# Shaping a minibinder for RsfS

Our starting design is an 82-residue helical minibinder that sits against the ribosomal silencing factor RsfS from a Paracoccaceae bacterium. The structures and binding outcomes here all come from computer prediction, not experiment.

Target: MQEKSQKTLSTIRDCLEDNKAFDIIEIDLKGKTEEADFMLIATGSSKTQISAISQKVMIKLKKEKVLSKIEGIDNCDWVLIDAGDVILNLFKKEVRNFYDLEKFWGSSF

Starting design: MEEEEEEEERRRRLLRRFIRYVLDRIAEFYGLSEEEKEEFFEYLVEKFPGVKFSFRALFLIMPEIEEIVAEYKKKKKKKKKQ

Folding the sequences together gives this model.
């Protein structure tokens, strides 16, 4: 459970880094909600890069037999990949700044 | 038992705060008044009931939120003319 979510987190983080997503932030959700253990937030430089990263993440999760769901791939302003214990949000910079999820989830509670 | 109930209450409060946070952002971007913000939330819950109980359910609809707001505005126009 915790070991599994850490592996999923590392898989996604490594994929983001390898494909040059930037401003990668990890948020620990344990103790805040039961729905997931970690949230990843990252920025892509273009819709094309966001699409490519998203597809590579989905391929790697499939290889590790992690049940996952993707939303927003048609537009690529905000792609969400729900990997169960880990939720990835991959944004264009402007959209990330607007919603500012790290402000909300990064707060101490 | 008491500890479990306290934790559930905390989770519900956090979810409500998150929903409020997201609604504030939507209202700012799409020009919704405070009254329209509440109406829009009711519209969301009617169409996607899970958003009341899960931040994951809310996240899953966010990539399509522009279309959902547009549908709300169309429905509001019809209701106002009646």
């Amino acid at each position: 459970m915790q070991e599994k979510s850490q592996k999923t987190l590392s898989t996604i983080r490594d994929c983001l880094e390898d494909n040059k997503a930037f401003d990668i932030i990890e948020i620990d959700l344990k103790g805040k909600t039961e729905e997931a253990d970690f949230m990843l937030i990252a920025t892509g430089s273009s819709k094309t890069q966001i699409s490519a990263i998203s597809q590579k993440v989905m391929i790697k999760l499939k290889k590790e037999k992690v049940l996952s769901k993707i939303e927003g791939i048609d537009n690529c302003d905000w792609v969400l990949i729900d990997a169960g214990d880990v939720i990835l949000n991959l944004f264009k910079k402007e959209v990330r700044n607007f919603y500012d999820l790290e402000k909300f989830w990064g707060s101490s509670f | 038992m008491e500890e479990e109930e306290e934790e559930e209450e905390r989770r519900r409060r956090l979810l409500r705060r998150f929903i409020r946070y997201v609604l504030d952002r939507i209202a700012e971007f799409y020009g919704l008044s405070e009254e329209e913000k509440e109406e829009f939330f009711e519209y969301l819950v009617e169409k996607f009931p899970g958003v009341k109980f899960s931040f994951r359910a809310l996240f899953l609809i966010m990539p399509e939120i522009e279309e959902i707001v547009a549908e709300y505005k169309k429905k509001k126009k019809k209701k106002k003319k009646q």

The binder's first helix lays Leu14, Phe18 and Tyr21 along the target's Phe104 and its neighbors. Its fourth helix brings Phe55 and Arg56 to the target's Glu35 loop, and Phe59 to the strands bearing Trp78 and Leu80. Each variant is compared with the best design so far, the parent sequence.

## 1. Met62Tyr and Ile65Met

Together, Met62Tyr and Ile65Met are predicted to be damaging. In the parent, Met62 rests against the target's Trp78 and Tyr99, while Ile65 grazes Tyr99. A rigid tyrosine may fit poorly here, but the variant cannot be placed reliably, so the cause stays open.

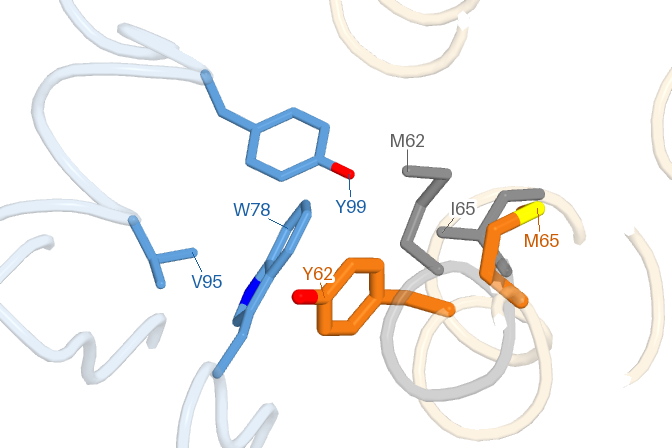
Met62Tyr and Ile65Met near the target's Trp78 and Tyr99, with old side chains gray, new ones orange and target residues blue. Only one of the repeated predictions is pictured each time, with dashes for its possible hydrogen bonds; some don't hold up in repeat predictions, and the text doesn't count them.

## 2. Tyr21Asn and Arg25Trp

Pairing Tyr21Asn with Arg25Trp is predicted to be severely damaging. Tyr21 and Arg25 hydrogen-bond to the target's backbone from Phe98 to Asp100 and lean on nearby aromatic rings. Asparagine may be too short and tryptophan too bulky to substitute, though no dependable pose emerges to check this.

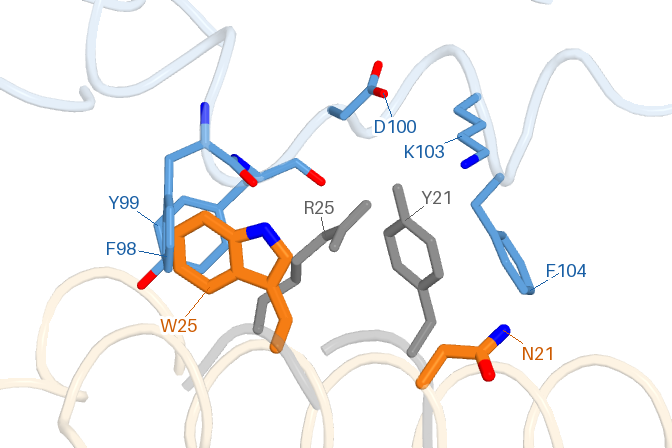
Tyr21Asn and Arg25Trp laid onto the parent's pose, by the target's Phe98, Tyr99, Asp100 and Phe104.

## 3. Leu14Ile and Phe29His

Leu14Ile with Phe29His is predicted to be highly advantageous. Yet isoleucine meets the same target residues as leucine (Lys32, Phe104, Trp105 and Phe109), and histidine takes over phenylalanine's contact with the target's Phe98. The contacts don't explain the gain or say which swap earns it. Both enter the parent sequence.

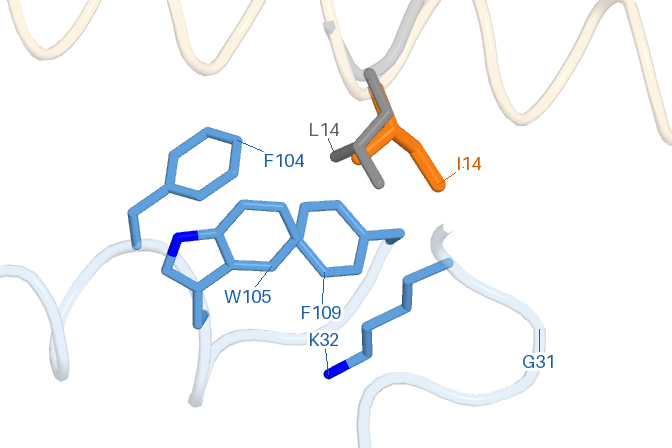
Leu14Ile among the target's Lys32, Phe104, Trp105 and Phe109.

## 4. Tyr21Phe and Arg56Thr

The swaps Tyr21Phe and Arg56Thr are predicted to be damaging. Without its hydroxyl, residue 21 still touches the target's Phe104 but loses the hydrogen bond to the Asp100 backbone. Threonine hydrogen-bonds to the target's Glu35 but gives up arginine's salt bridge with Asp82 and bond to Gly84. Either swap could be responsible, and neither stays.

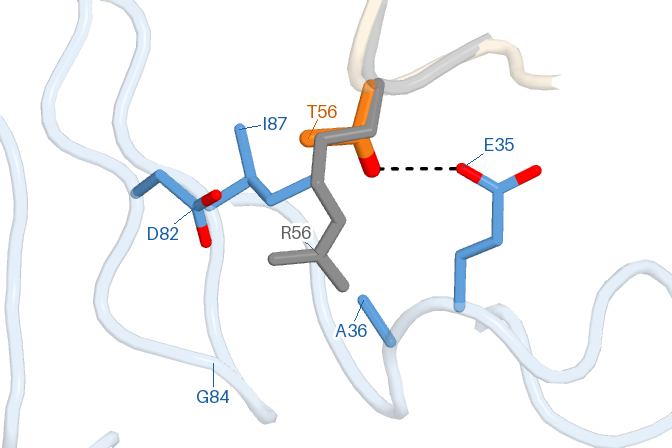
Arg56Thr beside the target's Glu35, Asp82 and Gly84.

## 5. Glu28Met and Phe59Arg

Combining Glu28Met and Phe59Arg is predicted to be very damaging. Residue 28 loses only a glancing contact with the target's Phe98. Arginine at 59 bonds to the target's Trp78 backbone but abandons Met39, Asn89 and Leu101, which phenylalanine reaches. A charge probably suits this largely hydrophobic patch poorly.

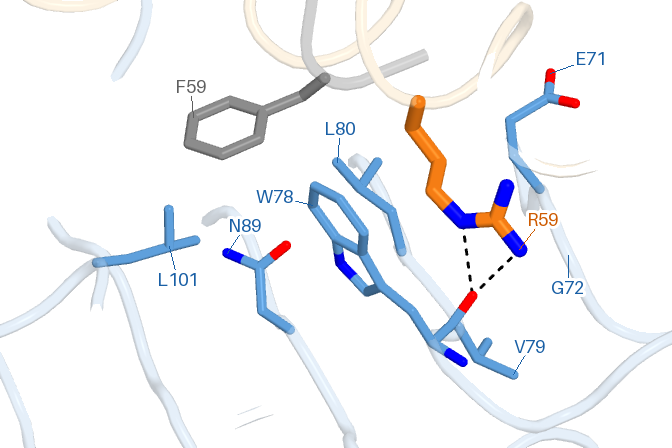
Phe59Arg near the target's Glu71, Trp78, Leu80 and Leu101.

## 6. Phe18Arg

On its own, Phe18Arg is predicted to be severely damaging. The parent's ring nestles against the target's Leu101, Phe104 and Trp105, while the variant finds no trustworthy placement. Burying a charge among those nonpolar side chains is the likely cost.

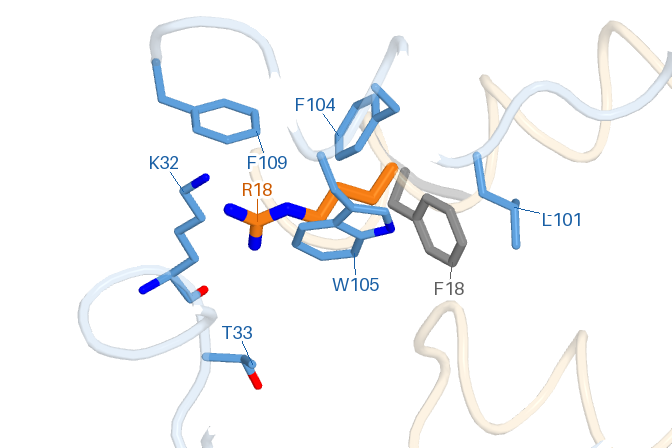
Phe18Arg laid onto the parent's pose, by the target's Leu101, Phe104 and Trp105.

## 7. Arg56His and Pro63Ile

Arg56His plus Pro63Ile is predicted to be heavily damaging. The binder shifts, and residue 56 leaves the target's Glu35 and Asp82 for Glu71. Isoleucine finds no lasting partner, whereas proline lies against the target's Glu71, Gly72 and Trp78. Either swap might trigger the move.

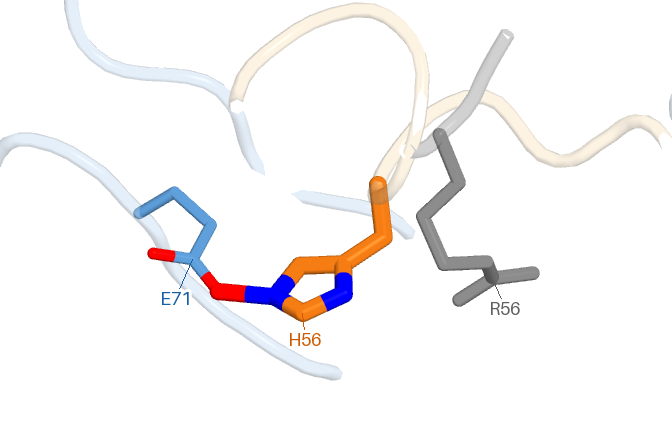
Arg56His near the target's Glu71, with the old binder laid onto the new pose.

## 8. Arg56Met and Glu64Lys

Arg56Met and Glu64Lys are predicted to be tolerated, with essentially no change. Methionine forfeits the salt bridge but keeps the backbone hydrogen bond to the target's Glu35 and lies against Asp82 and Ile87. Lys64 only skims the target's Glu71. Nonpolar packing may stand in for charge at 56. The parent remains unchanged.

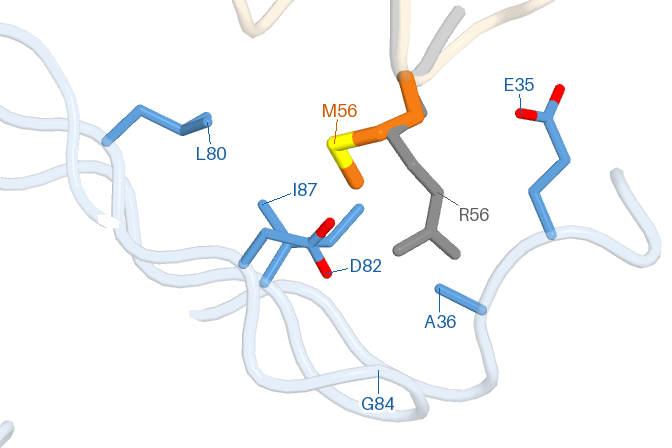
Arg56Met beside the target's Glu35, Asp82 and Ile87.

## 9. Arg56Asn

The single swap Arg56Asn is predicted to be strongly damaging. Asparagine hydrogen-bonds to the target's Asp82, but the bonds to Glu35 vanish, including the one from the binder's Ser54. This suggests that a polar link to Asp82 cannot replace a hold on the Glu35 loop.

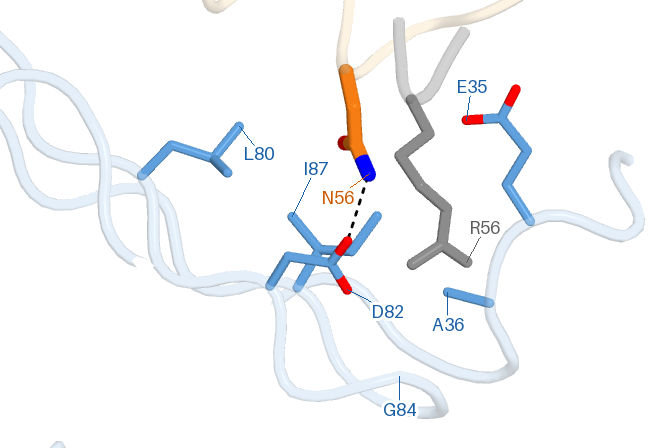
Arg56Asn near the target's Glu35 and Asp82.

## 10. Phe55Leu

Phe55Leu is predicted to be advantageous. Leucine preserves the Thr33 contact and the Glu35 backbone bond on the target, and trades Leu29 and Ile87 for Trp105. Meanwhile the binder's Phe59 reaches the target's Ile87, and Pro63 reaches Leu80. The smaller side chain perhaps lets the helix settle more snugly. It joins the parent sequence.

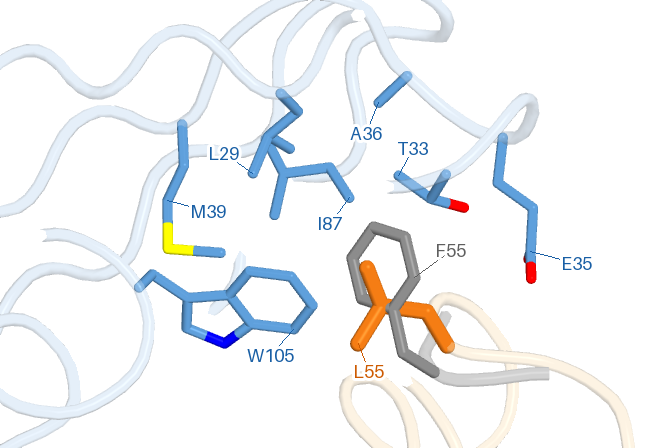
Phe55Leu among the target's Thr33, Glu35, Ile87 and Trp105.

## 11. Arg25Gln and Pro63Lys

Making both Arg25Gln and Pro63Lys is predicted to be very damaging. Glutamine holds on to the target's Phe98 but lets go of Tyr99. Lysine loses proline's seat on the target's Glu71, Gly72, Trp78 and Leu80, merely brushing Asn75. The binder moves, as it did when Pro63 was replaced before, making that swap the likelier suspect.

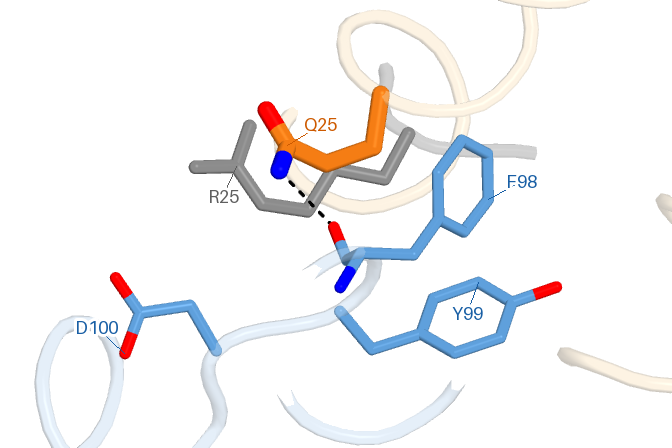
Arg25Gln beside the target's Phe98, Tyr99 and Asp100.

## 12. Arg10Lys

Arg10Lys is predicted to be tolerated, with no real gain or loss. Lysine still touches the target's Phe109 but drops arginine's hydrogen bond to its backbone, so that bond seems dispensable. The parent keeps arginine.

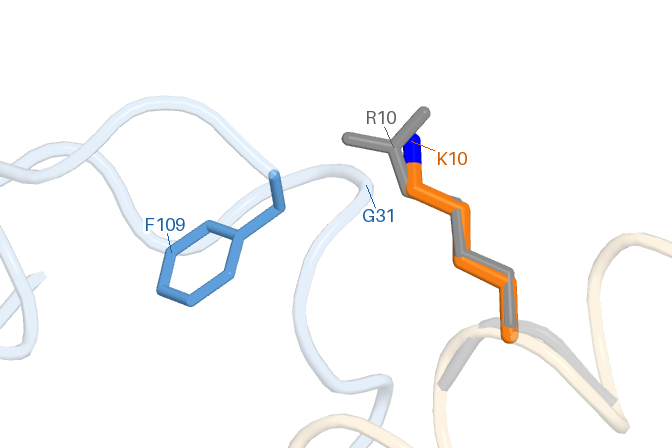
Arg10Lys near the target's Gly31 and Phe109.

## 13. Phe59Ala

Phe59Ala is predicted to be severely damaging. Phenylalanine spans the target's Met39, Trp78, Leu80, Ile87, Asn89 and Leu101, while alanine hardly reaches Leu80. Taken with the arginine variant, this suggests that the site needs both bulk and nonpolar character.

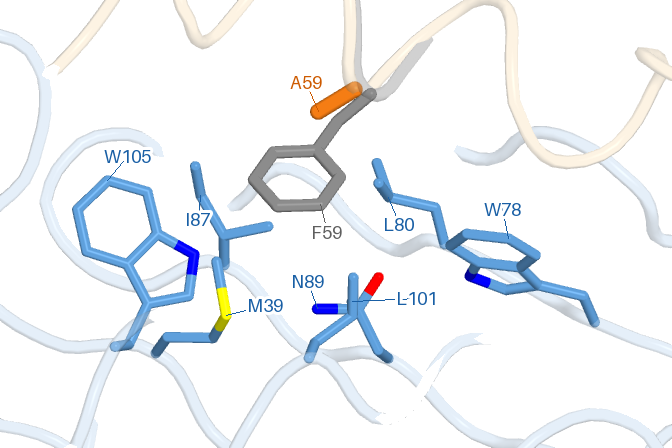
Phe59Ala facing the target's Met39, Trp78, Leu80, Ile87 and Leu101.

## 14. Ile14Ala and Leu55Phe

Ile14Ala alongside Leu55Phe is predicted to be highly damaging. Alanine loses the target's Lys32 and Trp105 and makes only faint contact with Phe104 and Phe109. Phe55 reclaims the target's Ile87 at the expense of the binder's Phe59, undoing variant 10. The gap left at 14 probably adds to that setback.

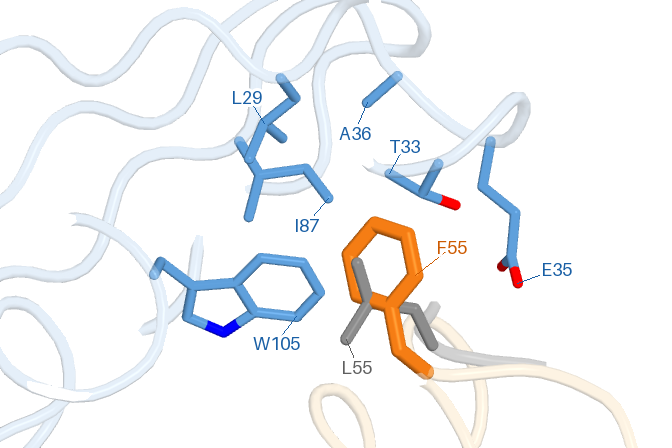
Leu55Phe among the target's Thr33, Glu35, Ile87 and Trp105.

## 15. Arg56Val and Glu64His

Together, Arg56Val and Glu64His are predicted to be advantageous. Valine loses the salt bridge but retains the backbone bond to the target's Glu35 and sits against Glu35 and Asp82. Histidine replaces a like-charge approach to the target's Glu71 with a hydrogen bond and close packing. Either could supply the gain, and both pass into the parent sequence.

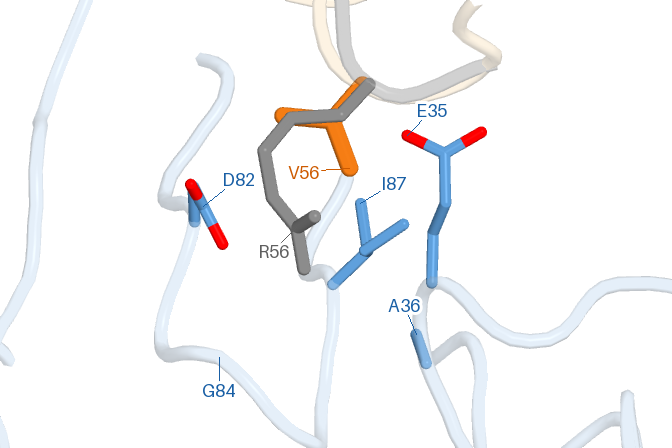
Arg56Val beside the target's Glu35 and Asp82.

## 16. Arg17Glu and Arg25Gln

Arg17Glu with Arg25Gln is predicted to be tolerated, leaving things about level. Residue 17 keeps the target's Phe104 but loses Phe109. Gln25 preserves the bond to the target's Phe98 backbone and removes a positive charge near Lys103. Neither is adopted, but the result points further toward Pro63Lys as the trouble in variant 11.

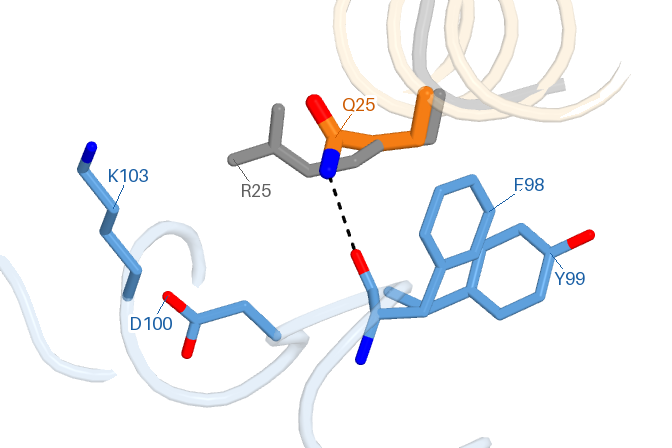
Arg25Gln near the target's Phe98, Tyr99 and Lys103.

## 17. Pro63Lys and His64Glu

The pair Pro63Lys and His64Glu is predicted to be severely damaging. Lysine again only grazes the target's Asn75, and glutamate loses histidine's hold on Glu71. The binder shifts, pulling its Arg11 off the target's Lys32 to Glu34 stretch. Proline's compact, rigid ring plausibly steadies this loop, though it is never swapped alone.

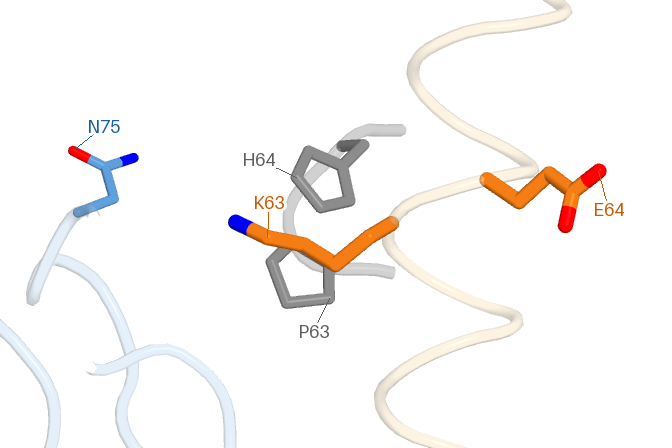
Pro63Lys and His64Glu near the target's Asn75, with the old binder laid onto the new pose.

## What RsfS wants from a binder

The best design is variant 15, carrying Leu14Ile, Phe29His, Phe55Leu, Arg56Val and Glu64His. It is predicted to be far better than the start, with a confidently modelled interface.

Final design: MEEEEEEEERRRRILRRFIRYVLDRIAEHYGLSEEEKEEFFEYLVEKFPGVKFSLVALFLIMPHIEEIVAEYKKKKKKKKKQ

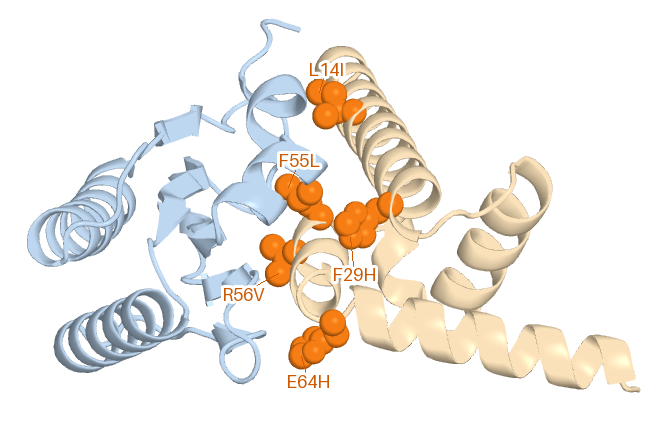
The final complex, with the target pale blue, the binder pale orange and side chains that differ from the start as orange spheres.

The predictions favor large nonpolar anchors on the binder: Phe18, with Ile14 alongside, against the target's Phe104 and Trp105, and Phe59 across the strands around Trp78 and Leu80. At binder position 55, they prefer leucine to phenylalanine.

Around these anchors, they favor hydrogen bonds to the target's backbone, with Tyr21 reaching Asp100 and arginine or glutamine at 25 reaching Phe98. The binder's His29 also rests on the target's Phe98. Position 56 does best when it keeps its backbone bond to the target's Glu35 and lies against Asp82, as arginine, methionine and valine do, so the salt bridge appears optional. The binder's Met62, Pro63 and His64 cover the target's Trp78 and Glu71, though support for each comes only from paired swaps.

The predictions argue against putting a charge at binder position 18 or 59, shrinking 14 or 59 to alanine, placing asparagine at 56, or replacing Pro63.